# Mutating a nanobody against a carboxypeptidase regulatory-like domain-containing protein

The target is a carboxypeptidase regulatory-like domain-containing protein from a Methylobacteriaceae bacterium.

Target sequence: MSNLNAGKIALAVAAAATMFASLNAPAKAQNLPLVGVWTESVHDAQGKPFAVIVDEFRADGMIHVRMMVTNGITDYVGRYEVASASTITVRFDDYGPKQNCVAVCLPIPPVVPMGVVQTMNVQFPNDYTMVINGEEFHRQM

Starting nanobody, numbered sequentially along the chain: EVQLVESGGGLVQAGESLRLSCAASGSISNAIALGWYRQPPGKQREGVAAISFQDIASYAESVKGRFAISKANAKNTVYLQMNSLRPEDTAVYYCKVHYIGTHYWGQGTQVTVSS

Predicted complex (target, then binder):
């Protein structure tokens, strides 16, 4: 496992977690229009994008977040549950890649807490917009 | 949940300086972006300065050269040094910390610049 591409490892872990997610998540996930792929562009103070965040909410309760920056892509996988009409819980369980190997291998730390349940406020102003804690995400068509 | 508390605002004369601080109740080292925003009287909230997790700073054109954003990860604090203040800089200033999948805003601190 030490030499595997962390992105491939994250995808494999997501597949295994999907089997467990099917037991608990589908009914609650269907109560909000979360399922699908959503995108946010993160901009600097001059309005220039420097990161794109893609959230995939699956019907089986899995969440996959991809962060794309100029120098790379990081994937985060975990689980979500609908907690109320306006809240969800999210826990990220794995991420990749965990290192960058050119001449030597250097660690890539996660930019989200791993294994921590976080509660998020969600709103759906229309069919193509989701707002998470005040940040707008747009549905990918 | 992360709470953000701004401080350092107040009433100053044009040409003077202020330093705003934003203390976070949690780690900022894993934030993808940290920023300062302001809401002038009767106007919409606008971006002022931002610093990415790669320590790349950016500024609105109206403050470039006068304001400087910085952070101290060990203190979970982000700063805004505001020099050569103008009456047009009068606003409530908010800090924002952006993590993947969520963000948090501070309560705001008033900055008033008199002529």
């Amino acid at each position: 496992m030490s030499n595997l591409n962390a992105g491939k490892i994250a995808l494999a872990v997501a597949a295994a977690a999907t089997m467990f997610a099917s037991l608990n998540a589908p009914a609650k996930a269907q109560n909000l229009p979360l399922v699908g792929v959503w995108t946010e562009s993160v901009h600097d103070a001059q309005g220039k994008p420097f990161a794109v965040i893609v959230d995939e909410f699956r019907a089986d309760g899995m969440i996959h977040v991809r962060m794309m920056v100029t120098n790379g892509i990081t994937d985060y996988v975990g689980r979500y549950e609908v907690a109320s009409a306006s809240t969800i819980t999210v826990r990220f369980d794995d991420y990749g890649p965990k290192q960058n190997c050119v001449a030597v291998c250097l660690p890539i730390p996660p930019v989200v807490p791993m294994g921590v349940v976080q509660t998020m406020n969600v709103q759906f102003p229309n069919d193509y917009t989701m707002v998470i804690n005040g940040e707008e995400f747009h549905r990918q068509m | 949940e992360v709470q953000l508390v701004e401080s350092g605002g107040g009433l100053v004369q044009a040409g003077e300086s202020l330093r705003l601080s934003c203390a976070a109740s949690g780690s900022i080292s894993n934030a993808i972006a940290l920023g300062w925003y302001r809401q002038p009287p009767g106007k919409q909230r606008e971006g002022v300065a931002a610093i990415s997790f790669q320590d790349i700073a950016s500024y609105a054109e109206s403050v470039k050269g006068r304001f400087a954003i910085s952070k101290a990860n060990a203190k979970n604090t982000v700063y805004l040094q505001m020099n050569s203040l103008r009456p047009e800089d009068t606003a409530v200033y908010y800090c924002k910390v952006h993590y993947i999948g969520t963000h948090y805003w501070g309560q705001g601190t008033q900055v008033t610049v008199s002529s």

Every structure and binding outcome here comes from computational prediction rather than experiment.

## Step 1: N to L at position 30, I to L at position 100

The binder's N30, in CDR1, touches target V111. Its I100, in CDR3, sits among target V65, M67, Y76, V111 and V112. Does making both leucine help, hurt or leave predicted binding alone?

It hurts, and the starting design stays. The variant cannot be placed reliably on the target. Leucine branches differently from isoleucine and may fit the hydrophobic site at 100 less well, but either mutation could be responsible.

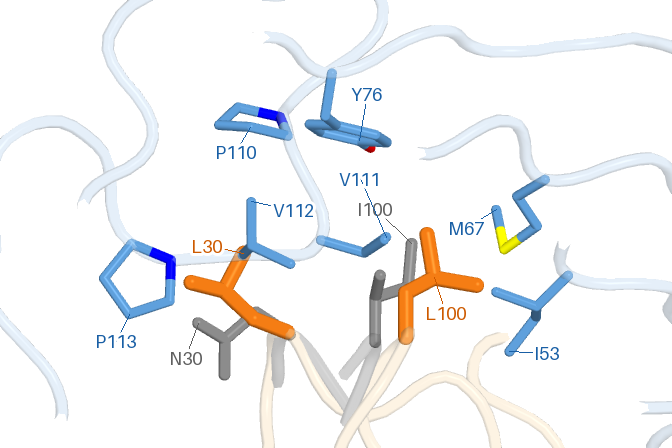
I to L at position 100 and N to L at position 30, overlaid on the earlier pose near target M67, Y76 and V111, with old side chains gray, new ones orange and target residues blue. Here and below, any dashes link polar atoms that lie close in one sampled model; the text follows the consensus of the predictions, so the two can differ.

## Step 2: N to Y at position 30, T to G at position 102

The binder's N30 touches only target V111, while T102 in CDR3 contacts target M120 and hydrogen-bonds to N133. How do tyrosine and glycine here alter modelled recognition of the target?

Recognition improves greatly, and this becomes the best design so far. Y30 spreads across target P110, V111, V112 and P113, a nonpolar stretch well suited to a ring. G102 only grazes the target, but the backbone of neighbouring G101 gains a hydrogen bond to target N133. Broader packing and a freer CDR3 may both contribute.

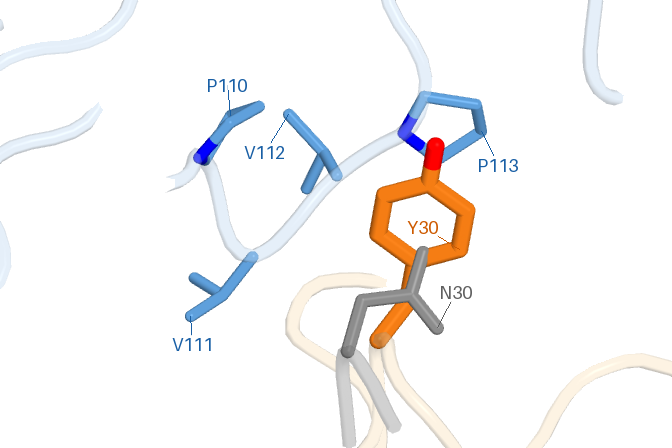
N to Y at position 30, beside target P110, V111, V112 and P113.

## Step 3: Y to F at position 30, G to R at position 101

The binder's Y30 covers target P110 to P113, and G101 bonds through its backbone to target N133. Are phenylalanine and arginine expected to increase affinity?

No change is expected, and neither is kept. F30 makes the same contacts, suggesting that the ring matters more than the hydroxyl. R101 keeps the backbone bond, reaches target F92 and M120, and forms a salt bridge with D55. The cost of partly burying a charge may cancel those gains.

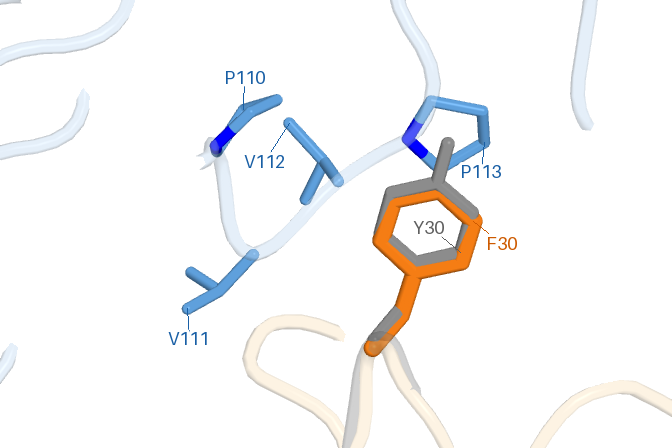
Y to F at position 30, beside target P110 to P113.

## Step 4: A to K at position 33

The binder's A33, in CDR1, touches target F50. Is lysine predicted to help, hurt or be neutral?

It helps, and K33 joins the best design so far. It retains target F50, adds V42 and hydrogen-bonds to the backbone of H43. Lysine probably suits this spot because its hydrocarbon stem can lie along nonpolar residues while its amine reaches a polar partner.

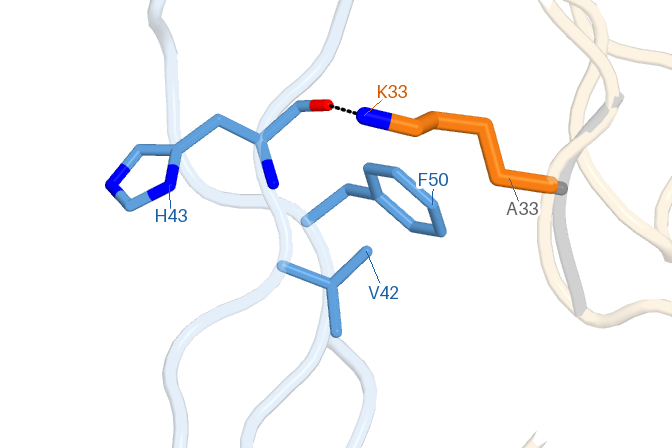
A to K at position 33, with target V42, H43 and F50.

## Step 5: Y to A at position 30, S to N at position 58

The binder's Y30 now rests on target V111, V112 and P113. S58, in CDR2, touches target D44 and hydrogen-bonds to the backbone of A45. What do alanine and asparagine do to modelled recognition?

Recognition worsens sharply, so both are dropped. No dependable binding arrangement emerges. Losing the ring plausibly uncovers the target's proline and valine patch, though asparagine may also sit poorly at 58.

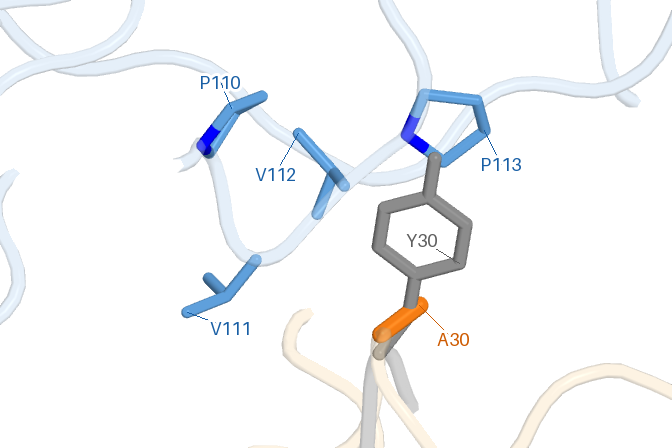
Y to A at position 30, beside target P110 to P113.

## Step 6: I to K at position 32, G to P at position 101

The binder's I32, in CDR1, nestles against target V42, I53 and V111, and G101 has its backbone bond to target N133. Should lysine and proline raise predicted affinity?

No, a large decrease is expected, and the pair is discarded. The model finds no convincing complex. Lysine would bring charge into nonpolar surroundings, while proline restricts the loop and has no backbone NH to donate. Either could explain the loss.

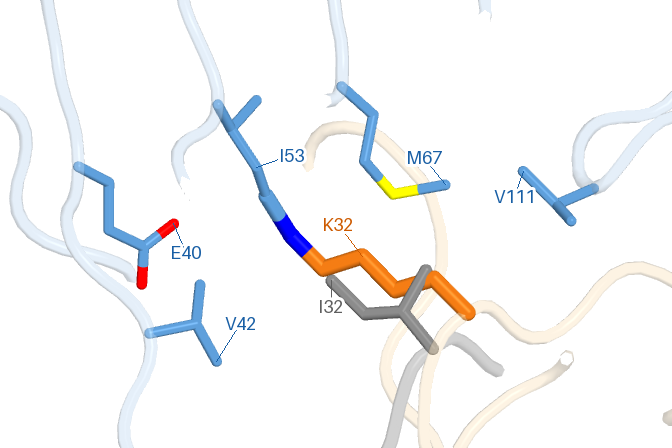
I to K at position 32, among target E40, V42, I53, M67 and V111.

## Step 7: G to D at position 101, G to K at position 102

The binder's G101 bonds to target N133, and G102 brushes target I132, N133 and E135. Do these charged replacements help, hurt or make no difference to predicted binding?

They hurt badly and are not kept. The binder's placement becomes uncertain. Arginine at 101 reached target D55, so aspartate there might be repelled. Replacing both glycines could also strain the loop.

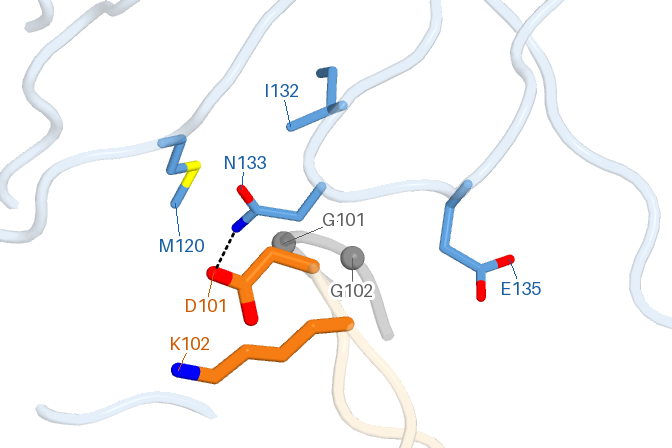
G to D at position 101 and G to K at position 102, near target M120, I132, N133 and E135.

## Step 8: H to K at position 98

The binder's H98, in CDR3, hydrogen-bonds to target E40 and touches V42 and E135. How does lysine change recognition in the model?

Recognition is essentially unchanged, and H98 stays. K98 forms salt bridges with target E40 and E135, but the binder's I32 and K33 both lose touch with target V42. Better charge pairing may be offset by poorer packing.

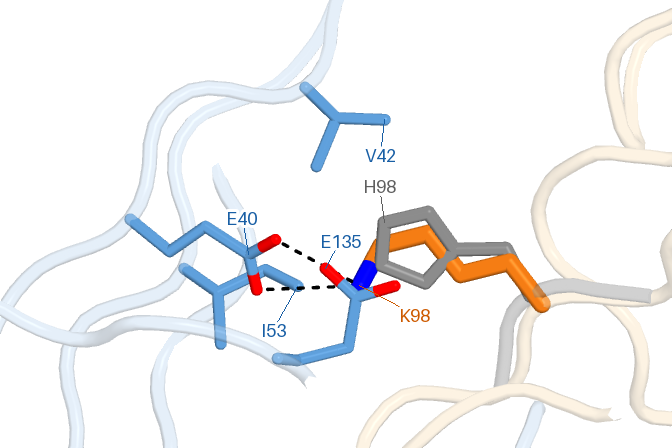
H to K at position 98, with target E40, V42, I53 and E135.

## Step 9: S to T at position 58

The binder's S58 lies against target D44 and bonds to the backbone of A45. Is threonine expected to increase affinity?

No change is expected, so serine remains. T58 preserves both interactions. It offers a hydroxyl just as serine does, and its extra methyl group apparently adds little.

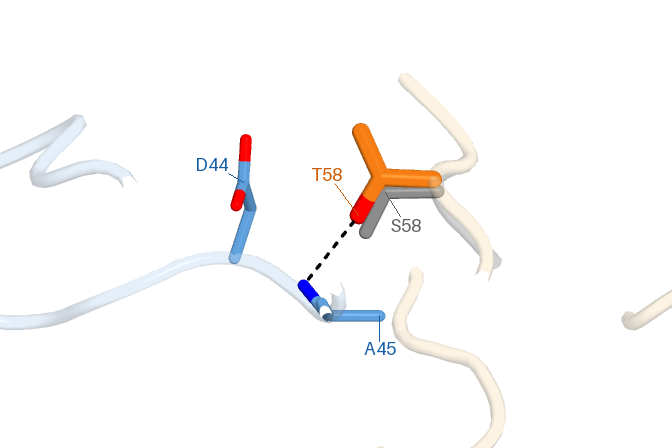
S to T at position 58, beside target D44 and A45.

## Step 10: S to D at position 58

The same binder serine meets target D44 and A45. Would aspartate be helpful, harmful or neutral for predicted binding?

It is very harmful and is rejected. D58 keeps the bond to target A45 but puts a negative charge close to D44, making repulsion the likely cause. The binder's E61 also loses a hydrogen bond to target Q46, and K33 loses contact with target V42.

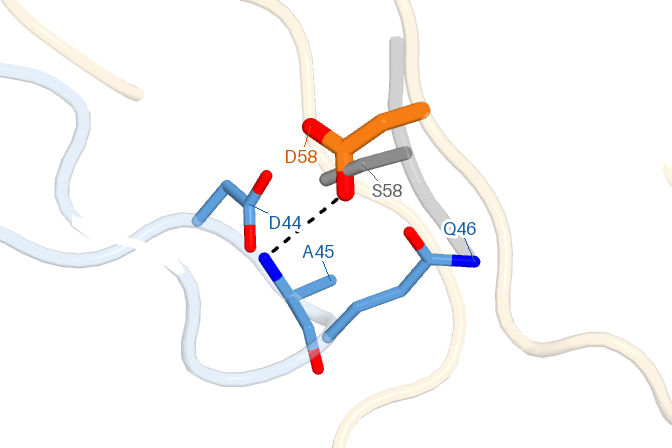
S to D at position 58, beside target D44, A45 and Q46.

## Step 11: Y to V at position 30, Y to F at position 59

The binder's Y30 covers target V111, V112 and P113, while Y59 in CDR2 bonds through its backbone to target Q46. How does this pair affect modelled recognition?

Recognition worsens, and both tyrosines stay. V30 reaches only target V111, which the binder's I32 no longer touches. F59 keeps the backbone bond. That points to the smaller side chain at 30, although this step does not isolate it.

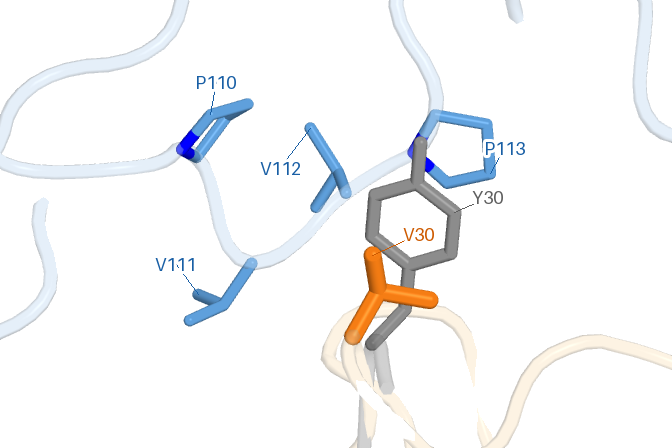
Y to V at position 30, beside target P110 to P113.

## Step 12: S to T at position 52, G to L at position 101

The binder's S52, in CDR2, touches target F50, and G101 offers only its backbone bond to target N133. Are threonine and leucine expected to strengthen binding?

Yes, an increase is expected, and both enter the best design so far. T52 still touches target F50. L101 gives up the backbone bond but fills a hydrophobic pocket of target V65, F92, M120, I132 and F137, and the binder's G102 gains a backbone bond to target E135. Filling the pocket without a charge is the likelier source of the gain, though threonine may contribute.

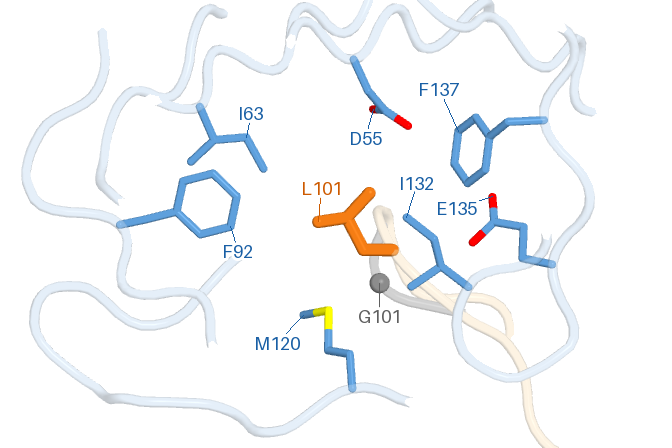
G to L at position 101, among target D55, I63, F92, M120, I132, E135 and F137.

## Step 13: Y to L at position 59, G to R at position 102

The binder's Y59 and G102 make backbone bonds to target Q46 and E135, respectively. Do leucine and arginine help, hurt or leave predicted binding as it is?

They hurt, and neither is carried forward. L59 retains its bond. R102 reaches target Q118 and M120 but loses the bond to E135, from which the binder's H98 also separates. A bulky residue at 102 may shift CDR3 unfavorably, though the lost ring at 59 could matter too.

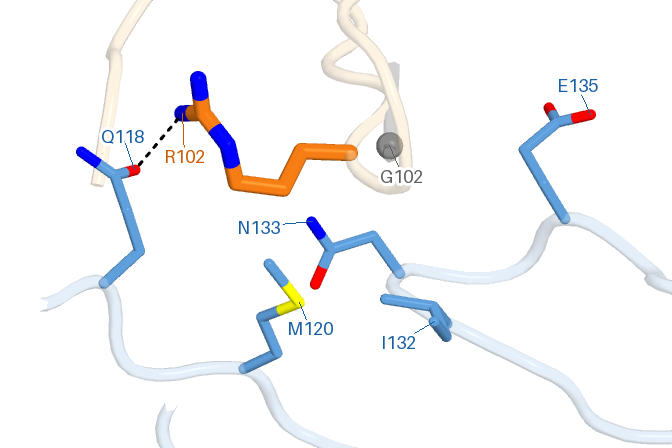
G to R at position 102, near target Q118, M120, I132, N133 and E135.

## Step 14: I to Y at position 32, K to A at position 33

The binder's I32 touches target I53 and V111. K33 lies along target V42 and F50 and bonds to the backbone of H43. What happens to modelled recognition with tyrosine and alanine?

Recognition worsens, so both are dropped. The binder docks differently, with Y32 against target M67, T74 and V111, and A33 against V69. Alanine undoes the favorable mutation of step 4, and tyrosine may be too large for the site at 32.

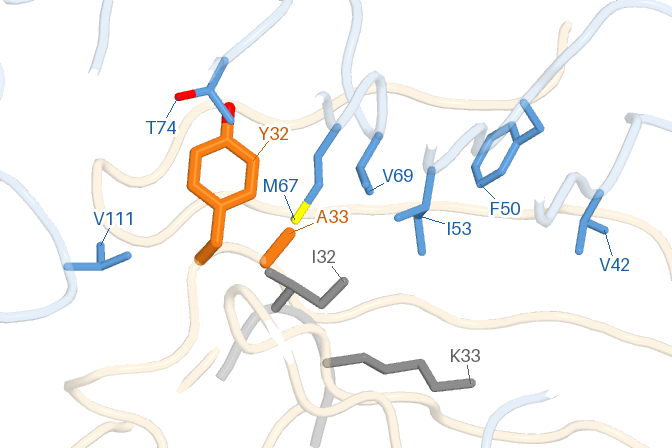
I to Y at position 32 and K to A at position 33, near target V42, F50, I53, M67, V69 and V111.

## Step 15: Y to R at position 104

The binder's Y104, in CDR3, touches and hydrogen-bonds to target N133. Is arginine expected to raise affinity?

No change is expected, and tyrosine is retained. R104 makes no lasting contact. Around target E135, the binder's K96 and H103 gain polar interactions while H98 and G102 lose theirs. Either the tyrosine contributes little or this exchange compensates.

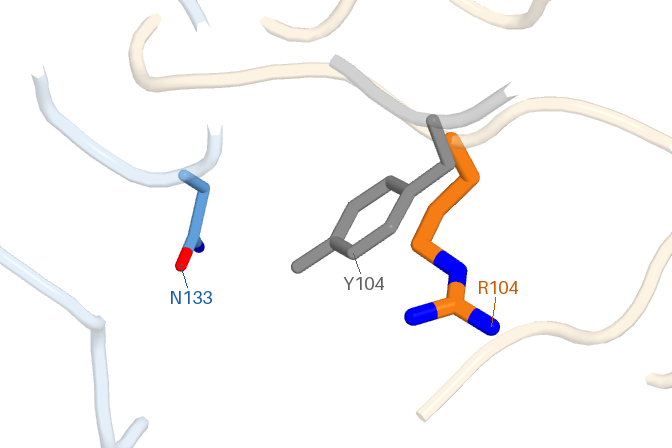
Y to R at position 104, beside target N133.

## Step 16: G to F at position 102

The binder's G102 bonds through its backbone to target E135. Does phenylalanine help, hurt or have no effect on predicted binding?

It hurts, and glycine stays. F102 contacts target M120, I132 and N133, but the bond to E135 disappears. The binder's L101 loses target I132 and F137, and H103 loses its backbone pairing with target N133. The ring seems to gain its contacts by unseating its neighbours.

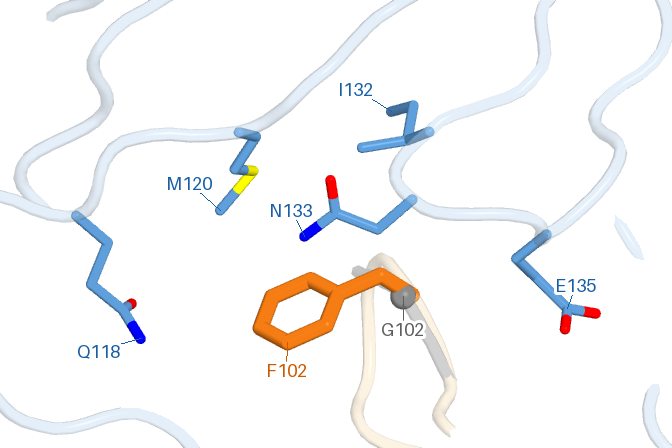
G to F at position 102, near target Q118, M120, I132, N133 and E135.

## What this target wants from a binder

The best design overall comes from step 12 and carries Y30, K33, T52, L101 and G102. It is predicted to bind far better than the starting nanobody, with a confidently modelled interface.

Final sequence: EVQLVESGGGLVQAGESLRLSCAASGSISYAIKLGWYRQPPGKQREGVAAITFQDIASYAESVKGRFAISKANAKNTVYLQMNSLRPEDTAVYYCKVHYILGHYWGQGTQVTVSS

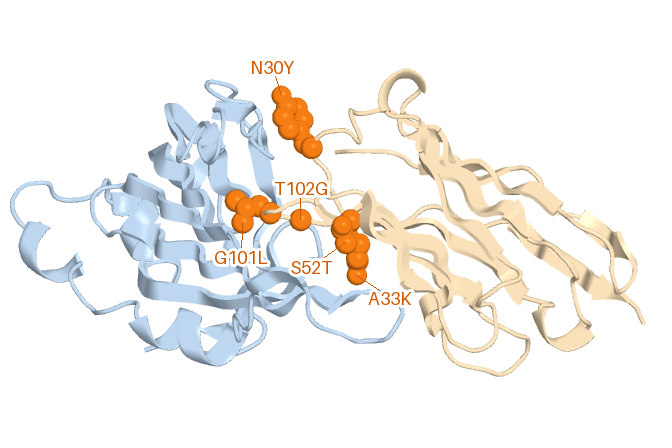
The final complex, with the target pale blue, the binder pale orange and side chains that differ from the start as orange spheres.

The predictions favor a hydrophobic core with polar contacts around it. Binder position 30 appears to want an aromatic ring over target V111 to P113. Isoleucines at 32 and 100 meet target I53 and V111, and the binder's F53 covers target M67 and V69. Leucine at 101 suits the target pocket around F92, I132 and F137. Most mutations at these positions came in pairs, so their individual contributions are inferred.

Among the polar contacts, the clearest gain is lysine at binder position 33, which reaches the backbone of target H43. Position 58 takes serine or threonine, and position 98 takes histidine or lysine near target E40 and E135. Glycine is favored at 102, probably because it lets the binder's L101 and H103 seat properly.

The predictions argue most directly against a negative charge at binder position 58, beside target D44, and against bulk at 102. Paired mutations also caution against small side chains at 30, lysine or tyrosine at 32, leucine at 100, and proline or aspartate at 101. An added salt bridge or contact is no sure gain, especially when it disturbs packing nearby.